# Side-chain changes in a minibinder against an archaeal ArsR family regulator

The surface covered by the starting binder was mainly the exposed face of one target helix, where nonpolar side chains lay among polar and charged ones, plus the edge of a nearby strand. The target was an ArsR family transcriptional regulator from a Candidatus Bathyarchaeota archaeon, possibly a single domain of it. All structures and effects on binding were computational predictions, not measurements.

Target sequence: MKSWRVRPLCSLIVDILRKNGSMTDDKLLDYVRAFYPDVSIPELNRALMVLEMNGYVYVVSHTRGRKRVELRRDRLGGQY

Starting binder sequence: SLAERKAAYRRAKKLIKLAEKFGLKGTIPYRKLKILDKYGPLMLKQPELAKEYEKFMKDIVDDMKKLVSPEERKEFEKVMKEGKNQ

Folding the sequences together gives this model.
């Protein structure tokens, strides 16, 4: 229950990726936690699923169970 | 529960086969279903994803039903009922 988040987590993730380029999910979590320190790994994964299902990111498997997250240039949906 | 999440994962796999049978390969709902299926193993391990996973599944099926005959819709509805309330 994070009633004072000014920006939805999905919007924050897109903004981080736009400014910094693609990255692994663990690095993305570090960036996100600078704004929302209590974001959990499952919460991040839920947000990534939502973003990919709506066409905003690619999430691909990386070594050792990590995932690489990349902003889609040919987005399916609207702005974040 | 894990049993409910396993049932949801099995439903996604059945829906893919049904969509292919009805000629929906290449449609937007089919592509979303393939992405959703990719998240199945993670949803089994992280129950926090289950609600969103099920919501996407329902939305995808609703879109696929618009693309098929009334008879074919019944097949989708049958699959969506499997494992629920188990």
């Amino acid at each position: 229950m994070k009633s004072w988040r000014v920006r939805p987590l999905c919007s924050l993730i897109v903004d981080i990726l736009r400014k910094n380029g693609s990255m692994t999910d663990d690095k993305l979590l570090d960036y996100v936690r600078a704004f929302y320190p209590d974001v959990s790994i499952p919460e991040l994964n839920r947000a990534l699923m939502v973003l990919e299902m709506n066409g905003y990111v690619y999430v691909v498997s990386h070594t050792r169970g990590r995932k690489r997250v990349e902003l889609r240039r040919d987005r399916l949906g609207g702005q974040y | 529960s894990l049993a409910e999440r396993k049932a949801a994962y099995r439903r996604a796999k059945k829906l893919i086969k049904l969509a292919e049978k009805f000629g929906l390969k290449g449609t937007i709902p089919y592509r979303k279903l393939k992405i959703l299926d990719k998240y199945g193993p993670l949803m089994l391990k992280q129950p926090e994803l289950a609600k969103e996973y099920e919501k996407f599944m329902k939305d995808i099926v609703d879109d696929m039903k618009k693309l098929v005959s009334p008879e074919e819709r019944k097949e989708f509805e049958k699959v969506m009922k499997e494992g629920k309330n188990q």

The 86-residue binder met this surface with its second and third helices and their connecting loop. Each candidate carried one binder mutation and was compared with the current lead, initially the starting design.

## 1. F56M

Binder F56, in helix 3, rested against target V50 and M53. F56M was expected to leave binding about as it was, and was not kept. Methionine held both contacts and added target M49, while binder K32 reached target M53. A flexible nonpolar chain could apparently replace the ring.

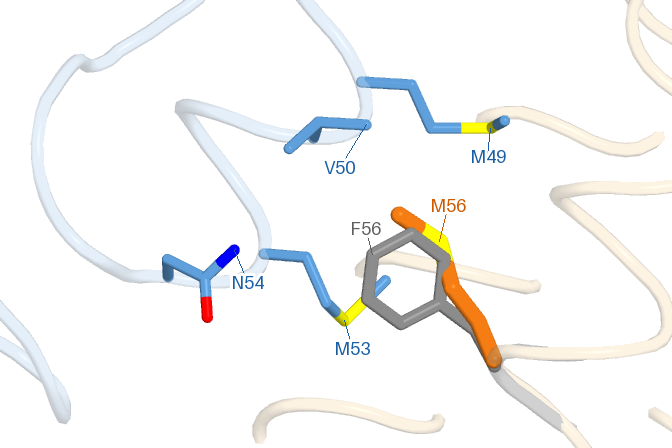
F56M beside target M49, V50, M53 and N54, with the old side chain gray, the new one orange and target residues blue. Dashes in these pictures mark polar contacts in a single prediction; the text follows the consensus of the predictions, so the two can differ.

## 2. L36G

Binder L36, in helix 2, lay against target M53. With the current lead as the baseline, L36G sharply lowered predicted affinity and was discarded. Glycine only grazed M53, and binder L49 and E52 lost target M49 and R46, respectively. Removing the side chain probably left a gap and may have loosened the helix.

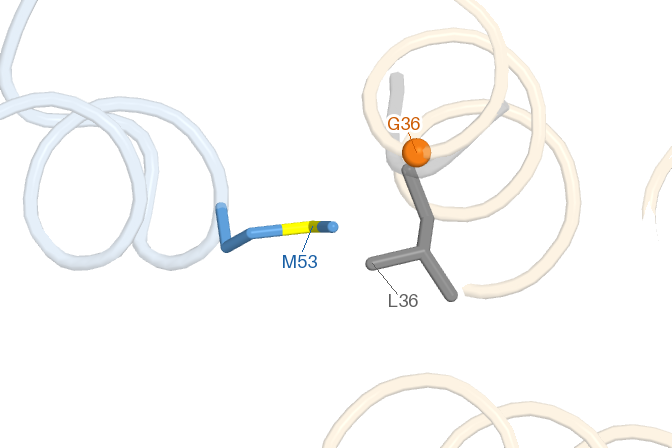
L36G beside target M53.

## 3. E48Y

Binder E48, early in helix 3, touched target P42. Predicted affinity for E48Y was classed as essentially unaltered, so the lead stood. Tyrosine reached target E43 and R46 as well as P42, but extra contact at this probably exposed edge seemed to add little.

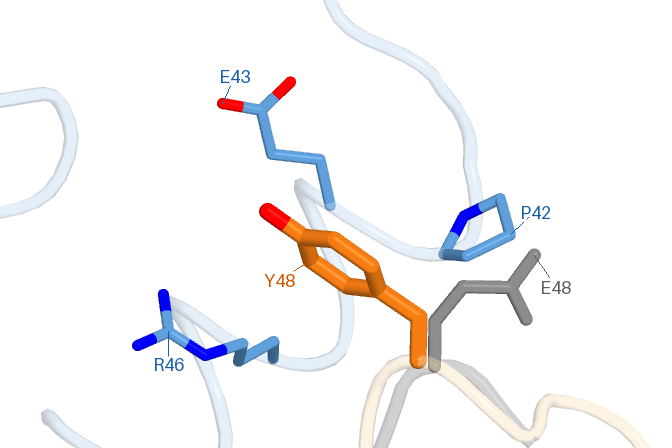
E48Y beside target P42, E43 and R46.

## 4. E52D

Binder E52, in helix 3, contacted target R46 and V50. E52D was expected to make little difference to binding and was not adopted. The shorter aspartate formed a salt bridge with R46 but gave up V50, and neighboring contacts shifted. These gains and losses may have cancelled out.

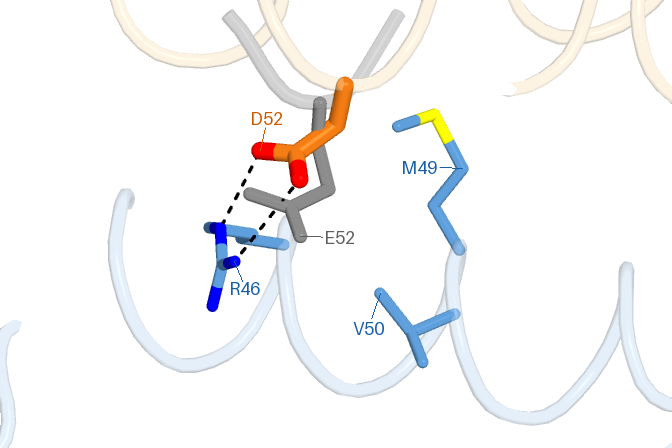
E52D beside target R46, M49 and V50.

## 5. I35F

Binder I35, in helix 2, sat against target E52 and M53. Relative to the current lead, I35F greatly lowered predicted affinity and was set aside. Phenylalanine touched the same residues, but binder L49 lost target N45 and M49. The larger ring may have wedged the surfaces apart.

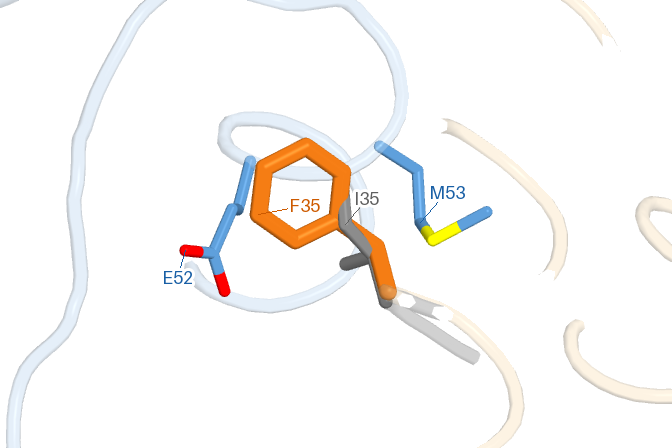
I35F beside target E52 and M53.

## 6. F56A

Binder F56, the contact to target V50 and M53, was next changed to alanine. Predicted affinity for F56A was classed as compromised, and phenylalanine stayed. Alanine lost V50 and scarcely reached M53, while binder L49 lost target M49. Given that methionine was tolerated, the site seemed to need nonpolar bulk, though not necessarily a ring.

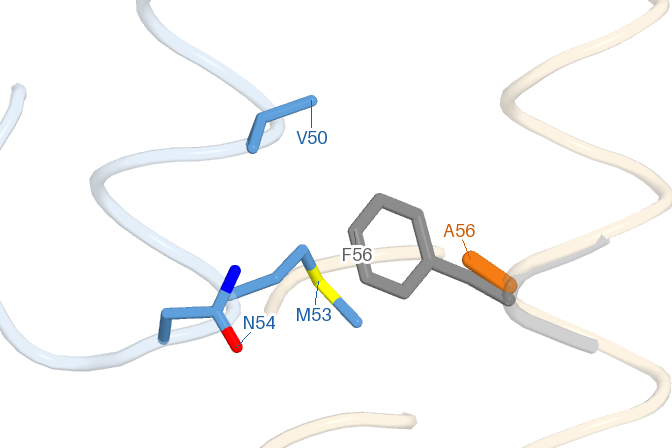
F56A beside target V50, M53 and N54.

## 7. K38Q

Binder K38, in helix 2, formed a salt bridge with target E52 and a hydrogen bond to the backbone of target V59. K38Q was expected to weaken binding and was dropped. Glutamine made no stable contact with the target, probably because it lacked lysine's charge and reach.

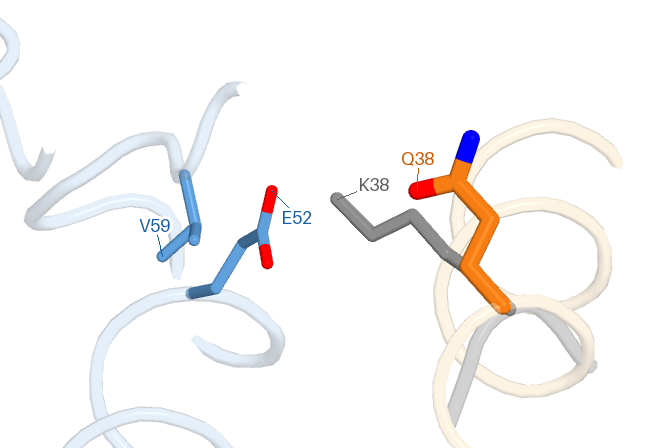
K38Q beside target E52 and V59.

## 8. L36F

Binder L36, which met target M53, was this time enlarged to phenylalanine. Against the current lead, L36F lowered predicted affinity steeply and was not retained. The complex could not be modelled with confidence, leaving the new contacts unknown. Together with the glycine result, this suggested a space closely fitted to leucine.

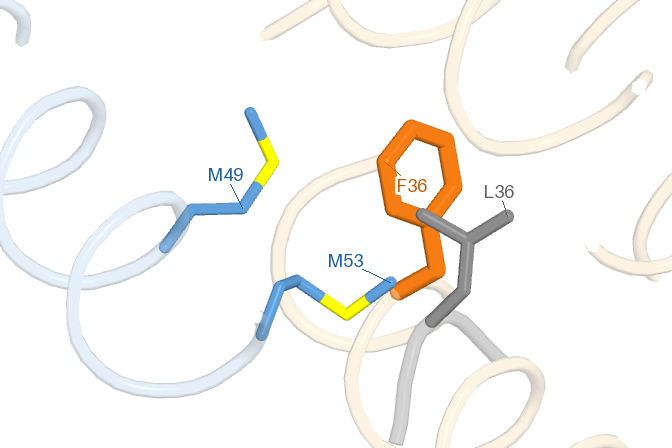
L36F beside target M49 and M53.

## 9. Y39F

Binder Y39, in helix 2, leaned on target M49 and donated a hydrogen bond to target E52. Predicted affinity for Y39F was classed as about unaltered, and the lead was unchanged. Phenylalanine lost that bond but touched target L48, M49, E52 and V59, while binder K32 reached target M53. Broader ring contact may have compensated for the missing hydroxyl.

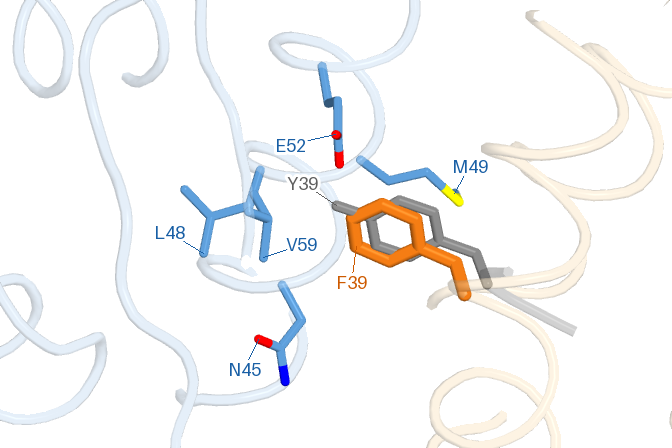
Y39F beside target N45, L48, M49, E52 and V59.

## 10. L49K

Binder L49, in helix 3, nestled among target N45, R46 and M49. L49K was expected to weaken binding severely and was discarded. No reliable arrangement of the complex emerged. A positive charge would plausibly be costly to bury against methionine and next to arginine.

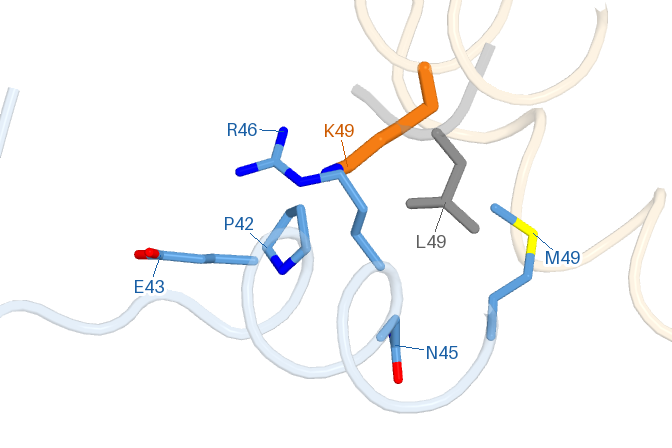
L49K, laid onto the earlier design's pose, beside target P42, E43, N45, R46 and M49.

## 11. K38H

Binder K38, the partner of target E52 and the V59 backbone, was replaced by histidine. Compared with the current lead, K38H lowered predicted affinity, so lysine remained. Like glutamine, the shorter and mostly neutral histidine kept no lasting hold on the target, again suggesting a need for a long, positive side chain.

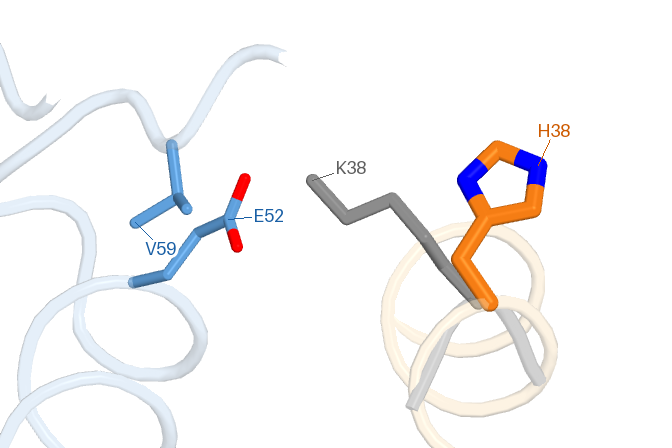
K38H beside target E52 and V59.

## 12. Y39L

Binder Y39, which touched target M49 and hydrogen-bonded to target E52, was changed to leucine. Predicted affinity for Y39L was classed as compromised, and the mutation was dropped. Leucine met target M49 and M53 but not E52. Among nearby shifts, binder E48 lost target P42 and binder L49 lost target N45. Since phenylalanine had managed without the hydrogen bond, loss of the broad aromatic ring was the likelier cause.

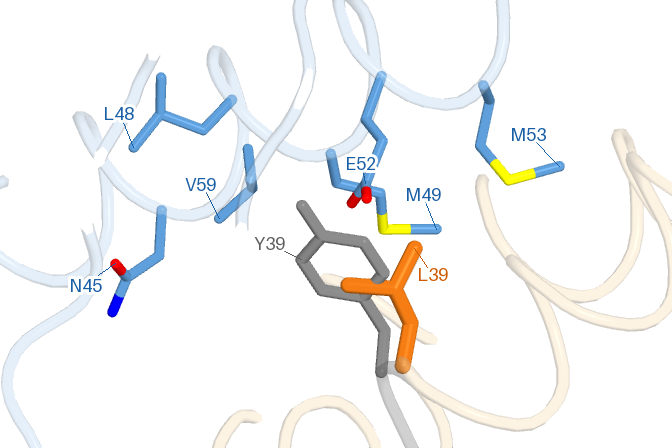
Y39L beside target N45, L48, M49, E52, M53 and V59.

## 13. D59L

Binder D59, in helix 3, had no persistent contact with the target. D59L was expected to improve binding, and this candidate became the current lead. Leucine lay against target Y80, the last residue of the C-terminal tail. Binder I28 also reached target G77, and binder K32 touched target L76 and hydrogen-bonded to the G77 backbone. Replacing a charge with a nonpolar surface probably gave the tyrosine somewhere to settle, drawing the tail into the interface.

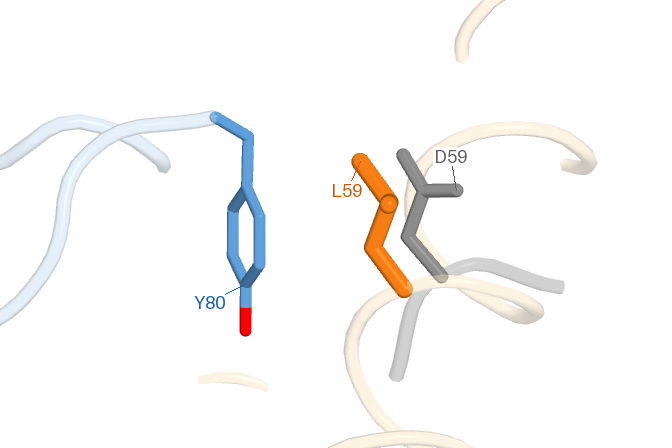
D59L beside target Y80.

## 14. F56H

In the new lead, binder F56 contacted target Y80 as well as V50 and M53. With this lead as the baseline, F56H lowered predicted affinity and was not kept. Histidine retained only M53. Binder I28 lost target G77, and binder K32 lost its hydrogen bonds to the tail's backbone. A new salt bridge between binder E52 and target R46 did not appear to compensate. The smaller, polar ring probably suited this nonpolar patch poorly.

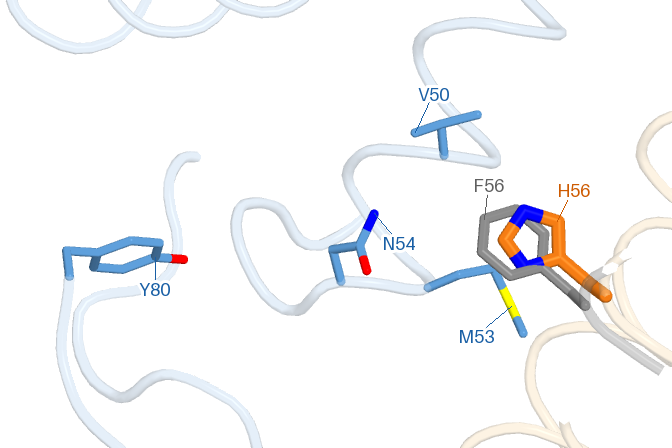
F56H beside target V50, M53, N54 and Y80.

## 15. L49M

Binder L49, still among target N45, R46 and M49, was changed to methionine. Predicted affinity for L49M was classed as essentially unaltered, and leucine stayed. Methionine made the same contacts. Set against the lysine result, this suggested that the site accepted a longer chain provided it was nonpolar.

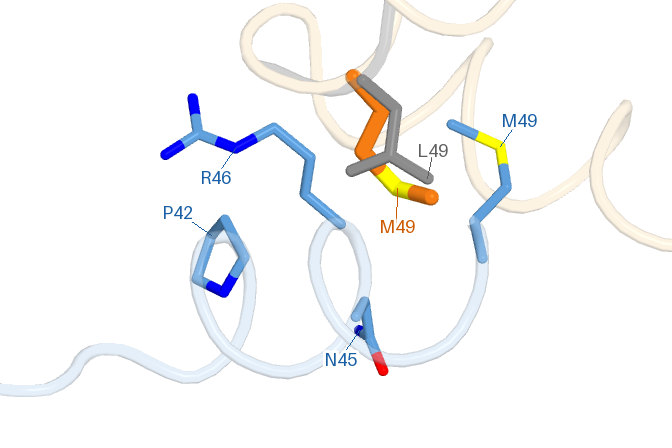
L49M beside target P42, N45, R46 and M49.

## 16. Y39F

Binder Y39, still touching target M49 and hydrogen-bonded to target E52, was changed to phenylalanine in the lead carrying D59L. Y39F was expected to leave binding roughly as it was, and was not adopted. The ring again met target L48, M49, E52 and V59. Binder L49 gained target P42, while binder I60 lost target M53. As before, wider contact seemed to offset the lost hydrogen bond.

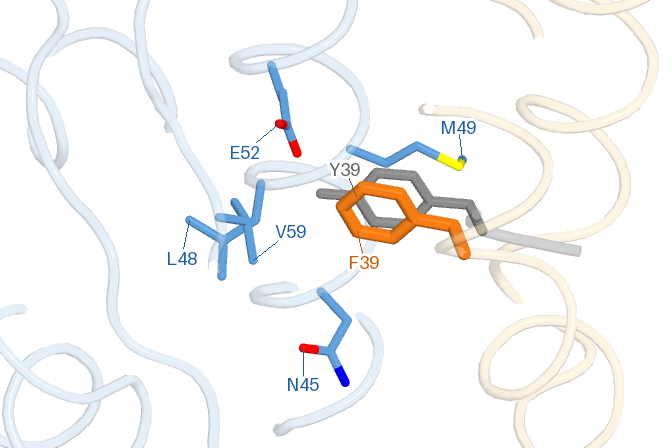
Y39F beside target N45, L48, M49, E52 and V59.

## 17. Y39W

Binder Y39, with its contact to target M49 and hydrogen bond to target E52, was changed to tryptophan. Relative to the current lead, Y39W raised predicted affinity and was carried forward. Tryptophan spread across target N45, L48, M49, V59 and K67 and still hydrogen-bonded to E52, although binder I60 lost target M53. The indole probably combined a wider nonpolar face with a hydrogen-bond donor, which neither phenylalanine nor leucine offered.

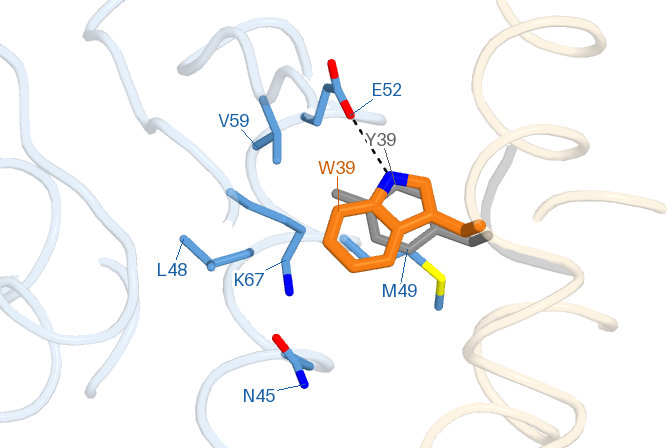
Y39W beside target N45, L48, M49, E52, V59 and K67.

## The final design and what the target favored

The best design combined D59L and Y39W. Its interface was modelled with confidence, and its predicted binding was far better than that of the starting design.

Final binder sequence: SLAERKAAYRRAKKLIKLAEKFGLKGTIPYRKLKILDKWGPLMLKQPELAKEYEKFMKLIVDDMKKLVSPEERKEFEKVMKEGKNQ

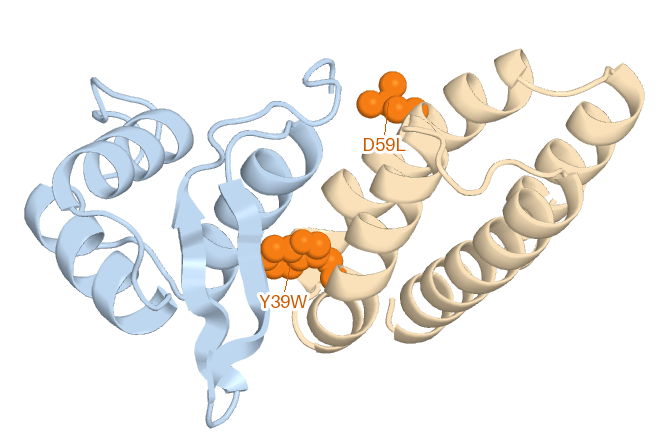
The whole final complex, with the target pale blue, the binder pale orange and the side chains that differ from the start as orange spheres.

The predictions favored closely fitted nonpolar side chains around target M49, V50 and M53: isoleucine at binder position 35, leucine at 36, leucine or methionine at 49, and phenylalanine at 56, where methionine also served in the starting design. Binder position 39 did best with tryptophan, a large aromatic able to hydrogen-bond to target E52, and position 38 with lysine, which bridged target E52 and the V59 backbone. Leucine at binder position 59 helped engage target Y80, which in the final model was also surrounded by binder K32, F56, I60 and D63. Binder positions 48 and 52 tolerated the one change tried at each.

The predictions argued against phenylalanine at binder positions 35 and 36, removing the side chain at 36, shorter neutral residues at 38, trading the ring at 39 for leucine, a positive charge at 49, and a small or polar residue at 56.